# A nanobody against a Eubacteriales regulatory protein

An arginine projects from a helix of this Eubacteriales regulatory protein, offering a positive charge beside strands that carry phenylalanine, leucine and tyrosine side chains. A 114-residue nanobody was varied against this site, with each trial built on the best design so far, called the parent sequence. All structures and binding outcomes described here were computed, not measured.

Target sequence: MSNNANMISIGFDNYVNFDRVIAVLAAGDPQAKKHYAAAKEERKLLDVSTGRKVRTVIILDNGFVFLSALTPETITDRAKGKEENE

Starting nanobody: QVQLVESGGGLVQAGGSLRLSCAASGSISSLSIMGWYRQAPGKQRELVAAITSGGVTIYADSVKGRFTLSRDNAKNTVYLQMNSLKPEDTAVYYCNVNQTRDYWGQGTQVTVSS

Residues are numbered sequentially along each chain, not by an antibody scheme. At the start, the nanobody's CDR3 met that arginine, the target's Arg20. CDR2 lay against the target's Asp13, Asn14 and the stretch from Arg43 to Val48, while CDR1 reached from the target's N-terminus to its Phe66.

## 1. L31W

With L31W in CDR1, predicted affinity fell sharply. The binder's Leu31 had packed against the target's Met7 and Tyr15, but the variant could not be placed reliably. The large, rigid indole may have been hard to accommodate there.

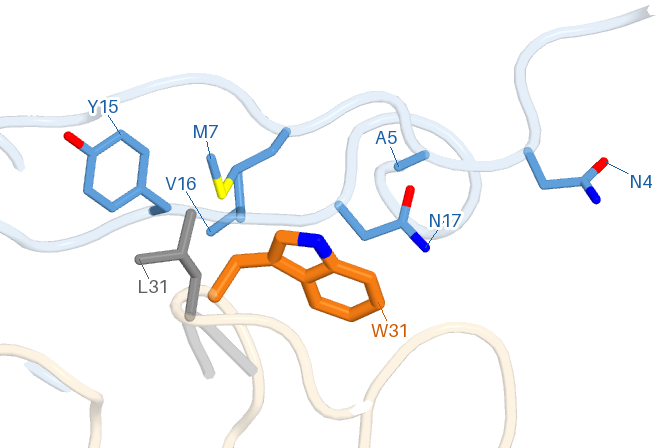
L31W near the target's Met7 and Tyr15, with the old side chain gray, the new one orange and target residues blue. Throughout, dashed lines are the polar contacts of just the one model drawn; the description keeps to bonds found in a majority of the models.

## 2. S32K

S32K, also in CDR1, was predicted to be severely damaging. The binder's Ser32 had only grazed the target's Met7, and no dependable complex emerged with lysine. A long, charged side chain probably suited this partly nonpolar spot poorly.

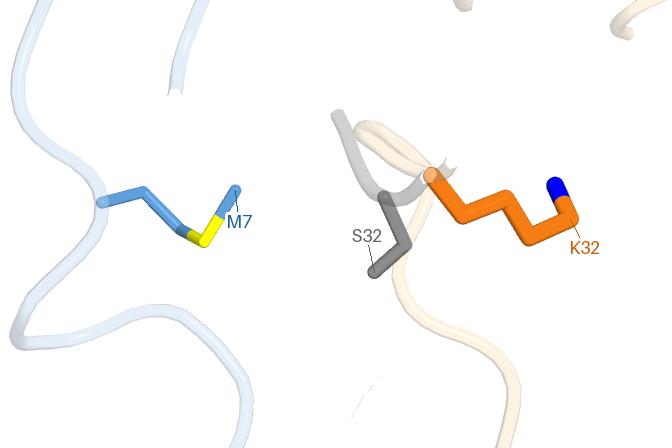
S32K beside the target's Met7.

## 3. A50L

The CDR2 mutation A50L was predicted to be tolerated, without a gain. Leucine rested against the target's Phe64, which alanine had scarcely reached, but the binder's Leu47 lost its contact with that ring. One hydrophobic contact seemed to replace another, and the parent sequence was retained.

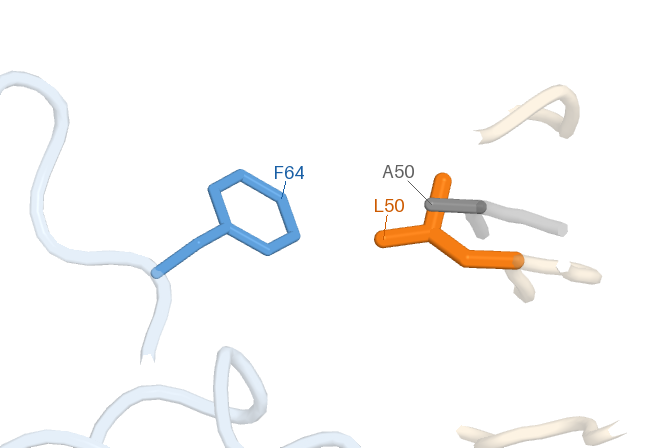
A50L beside the target's Phe64.

## 4. I33K

The modelled interaction got much weaker with I33K in CDR1. The binder's Ile33 had lain against the target's Phe66, whereas the variant's position was uncertain. Lysine presumably brought a charge that was costly to bury on this hydrophobic patch.

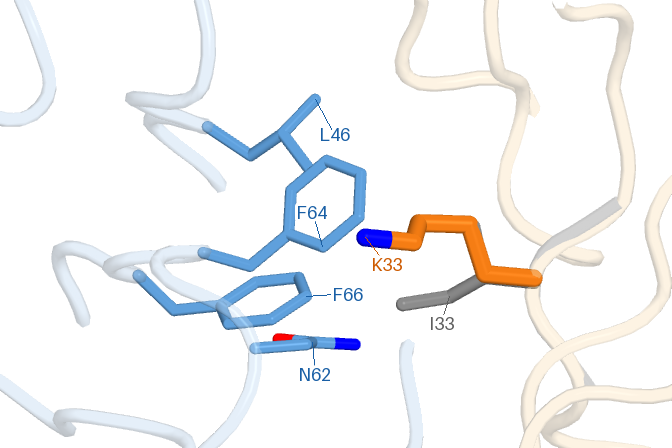
I33K laid onto the earlier pose, near the target's Leu46, Phe64 and Phe66.

## 5. G54P

G54P in CDR2 was computed to be highly unfavorable. The backbone of the binder's Gly54 had hydrogen-bonded to the target's Asp13 backbone and to Asn14. Proline lacks an amide hydrogen and restricts backbone angles, either of which could explain why no convincing arrangement was found.

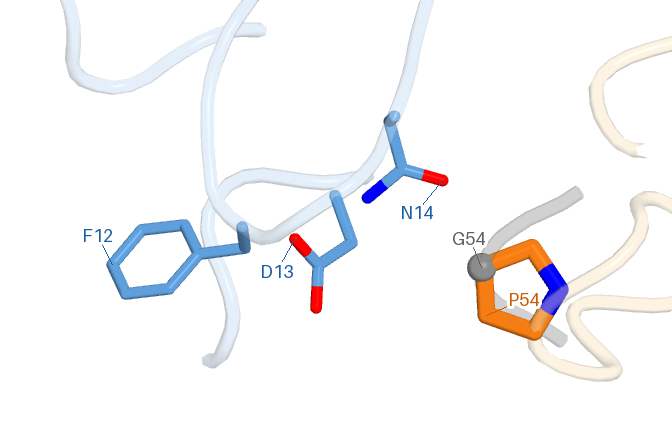
G54P beside the target's Phe12, Asp13 and Asn14.

## 6. R101D

Predicted affinity dropped steeply with R101D in CDR3, and the binding geometry became doubtful. The binder's Arg101 had made only marginal contact with the target's Arg20. An acid might have seemed a natural partner for that arginine, and the contacts did not explain the loss.

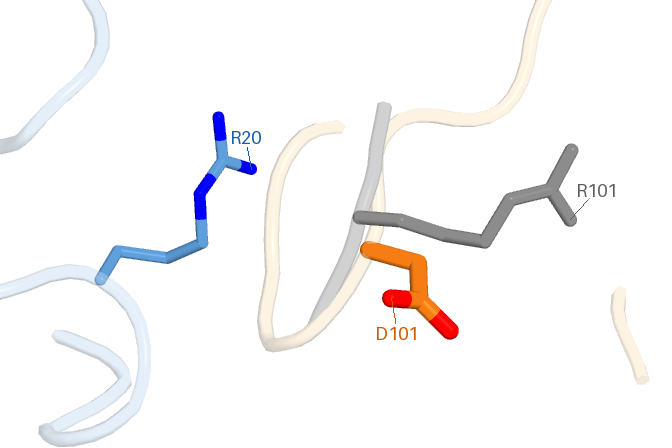
R101D laid onto the earlier pose, near the target's Arg20.

## 7. V56L

V56L in CDR2 was predicted to be damaging. The binder's Val56 had packed against the target's Val48, and the leucine variant had no well-defined placement. Since both side chains are hydrophobic, the difference probably lay in length or branching.

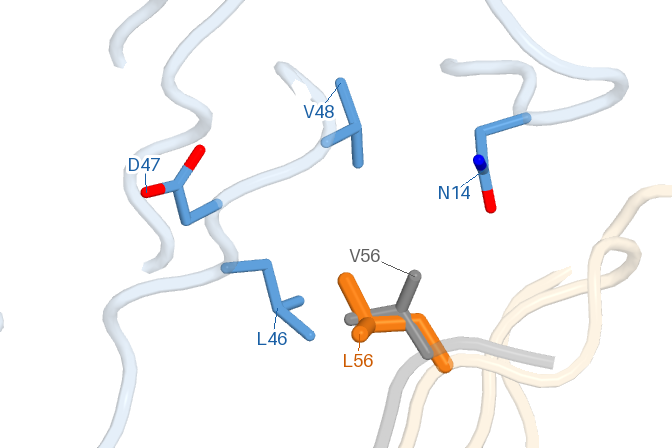
V56L near the target's Asn14, Leu46 and Val48.

## 8. Q99S and R101I

Predicted affinity rose when Q99S and R101I were made together in CDR3. The binder's residue 99 kept its backbone hydrogen bond to the target's Arg20, and residue 101 still only brushed that arginine. Elsewhere, the binder's Ile58 lost contact with the target's Arg43.

Removing a positive charge near the target's Arg20 might have helped, although R101D had also done so and fared badly. The contacts offered no clear explanation, and neither mutation could be credited alone. Both entered the parent sequence.

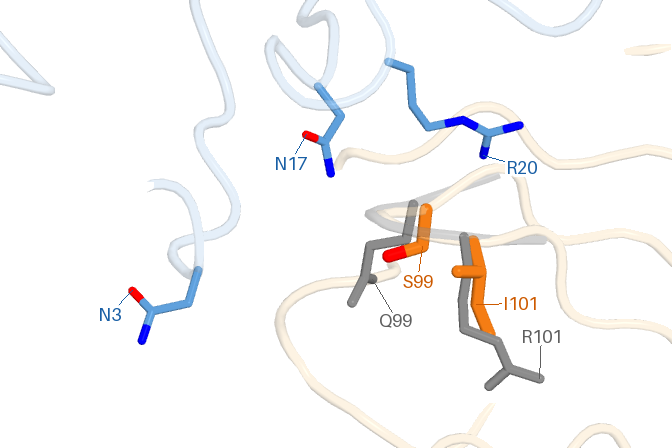
Q99S and R101I near the target's Asn17 and Arg20.

## 9. D102S

D102S in CDR3 made the modelled interaction far weaker. The binder's Asp102 had formed a salt bridge with the target's Arg20, and without it the complex could not be modelled with confidence. A neutral hydroxyl was apparently no substitute for a carboxylate.

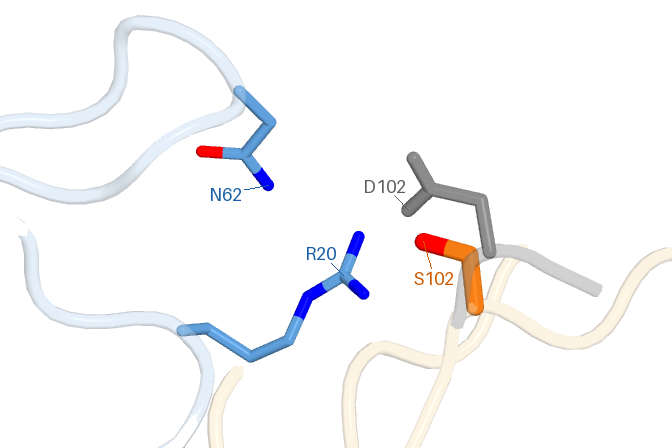
D102S near the target's Arg20 and Asn62.

## 10. S53M

S53M in CDR2 left predicted affinity about level. The binder's Ser53 had hydrogen-bonded to the backbone of the target's Asp13 and Tyr15, while methionine instead packed against Tyr15.

The binder's Ser30, Ser32 and Ile33 gained contacts with the target's Met7, Tyr15 backbone and Leu46, respectively. Meanwhile, the binder's Leu31 lost its packing on Met7 and Tyr15, and its Leu47 left the target's Phe64. These exchanges appeared to cancel, and the mutation was not kept.

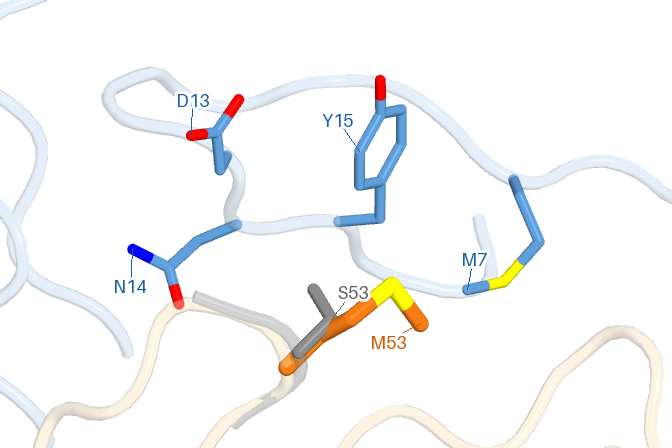
S53M near the target's Asp13, Asn14 and Tyr15.

## 11. D102R

D102R was computed to be strongly unfavorable. It replaced the binder's salt-bridging aspartate with a charge likely to repel the target's Arg20, and no trustworthy pose resulted.

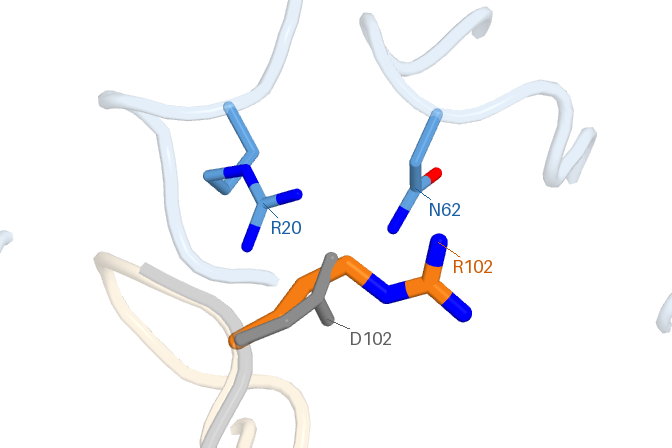
D102R laid onto the earlier pose, near the target's Arg20 and Asn62.

## 12. D102Y

A large fall in predicted affinity followed D102Y, with the nanobody's placement again unresolved. Tyrosine can stack against arginine, but it could not supply the binder's salt bridge to the target's Arg20. With small, basic and aromatic replacements all faring badly, the negative charge looked like the essential feature.

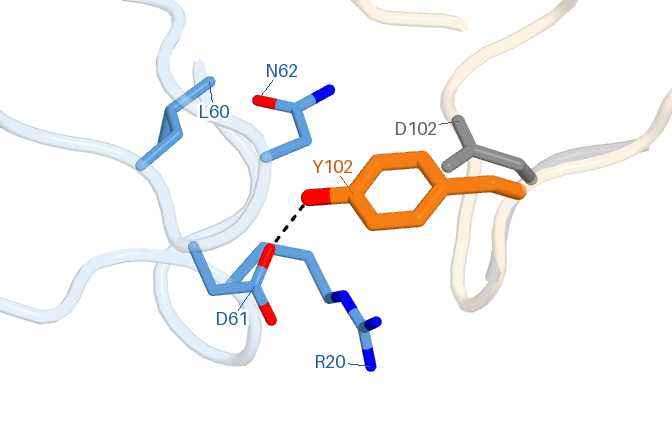
D102Y near the target's Arg20, Leu60 and Asn62.

## 13. S30N

S30N in CDR1 was predicted to be advantageous. The binder's Ser30 had no consistent partner, whereas asparagine lay against the target's Ala5. The binder also gained a hydrogen bond from Ser32 to the target's Tyr15 backbone, and packing of Ile33 on the target's Leu46 and Thr52 on its Phe66.

In exchange, the binder's Leu31 lost its packing on the target's Met7 and Tyr15, and its Asp61 no longer packed against the target's Arg43. The benefit may have come from the loop settling differently, though some of these shifts had accompanied S53M without a gain. S30N was carried forward.

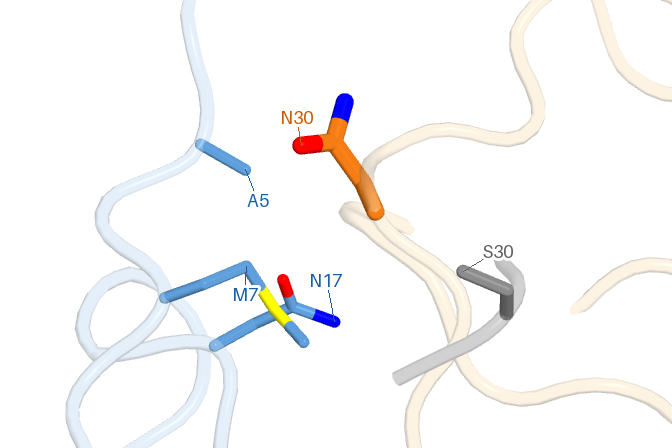
S30N near the target's Ala5, Met7 and Asn17, with the old binder laid onto the new pose.

## 14. N98K

With N98K in CDR3, the modelled interaction weakened greatly. In this parent sequence, the binder's Asn98 hydrogen-bonded to the target's Asn62, whereas lysine lay against the target's Phe64. The binder's Asp102 also lost a hydrogen bond to Asn62, and its Ile58 lost contact with the target's Lys44. The new packing probably could not offset the disrupted polar contacts and an extra positive charge near the target's Arg20.

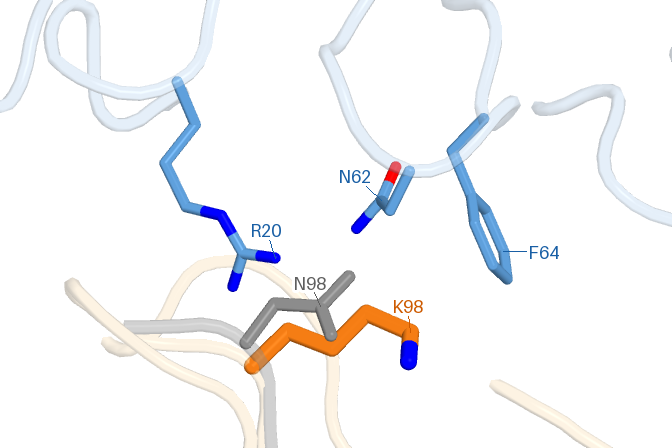
N98K near the target's Arg20, Asn62 and Phe64.

## 15. L31F and N98K

The combination of L31F in CDR1 and N98K in CDR3 was computed to be unfavorable, though less so than N98K alone. The binder's Phe31, like the leucine in this parent sequence, hardly reached the target's Met7. Lysine again traded the target's Asn62 for Phe64, and the binder lost the hydrogen bonds from Ser32 to the target's Tyr15 and from Asp102 to its Asn62. Phenylalanine seemed to soften the penalty, for reasons the contacts did not reveal. Neither mutation was kept.

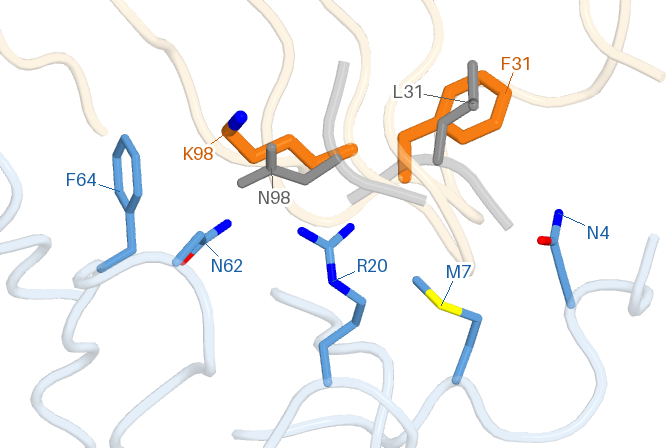
L31F and N98K near the target's Met7, Arg20, Asn62 and Phe64.

## 16. I58V

The modelled interaction got stronger with I58V in CDR2. The binder's Ile58 had packed against the target's Lys44 and Leu46, while valine kept Leu46 and met Arg43 instead of Lys44. The binder's Asp102 lost its hydrogen bond to the target's Asn62. The shorter side chain may have seated better while remaining hydrophobic, and it was adopted.

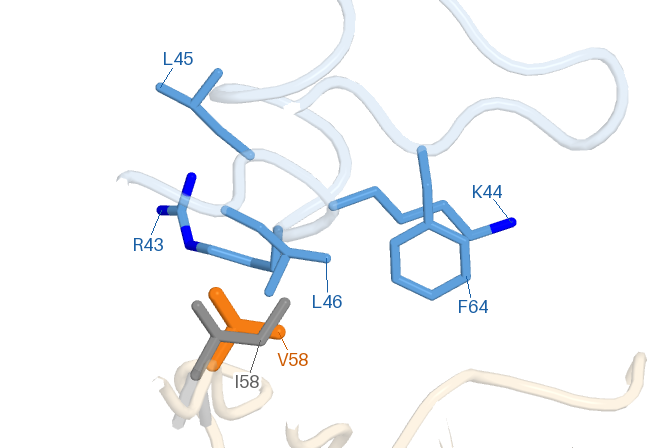
I58V near the target's Arg43, Lys44 and Leu46.

## The resulting design

The best design overall carried S30N, I58V, Q99S and R101I. Its predicted affinity was far above that of the starting nanobody, and its interface was modelled with confidence.

Final nanobody: QVQLVESGGGLVQAGGSLRLSCAASGSISNLSIMGWYRQAPGKQRELVAAITSGGVTVYADSVKGRFTLSRDNAKNTVYLQMNSLKPEDTAVYYCNVNSTIDYWGQGTQVTVSS

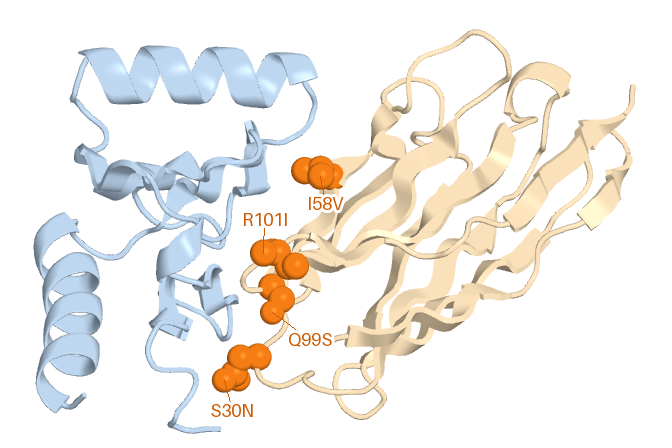
The final complex, with the target pale blue, the binder pale orange and side chains that differ from the start as orange spheres.

## What the target wants from a binder

The predictions favor an acid at binder position 102, paired with the target's Arg20, which also accepts support from the backbone of binder residue 99. The binder's Asp61 made another salt bridge, to the target's Arg43, but was never varied.

Across the target's Leu46, Val48, Phe64 and Phe66, the models favor modest hydrophobic side chains: isoleucine at binder position 33 and valine at 56 and 58, supported by Leu47 and Ala50. Extra bulk brought no advantage at 50 or 56. The target's segment from Asp13 to Tyr15 took hydrogen bonds from the binder's small Ser32, Thr52, Ser53 and Gly54, although methionine was tolerated at 53. Asparagine at binder position 30 and the pairing of Ser99 with Ile101 were also favored, for less certain reasons.

The predictions argue against lysine at binder positions 32, 33 and 98, tryptophan at 31, proline at 54, leucine at 56 and aspartate at 101, and against giving up the negative charge at 102.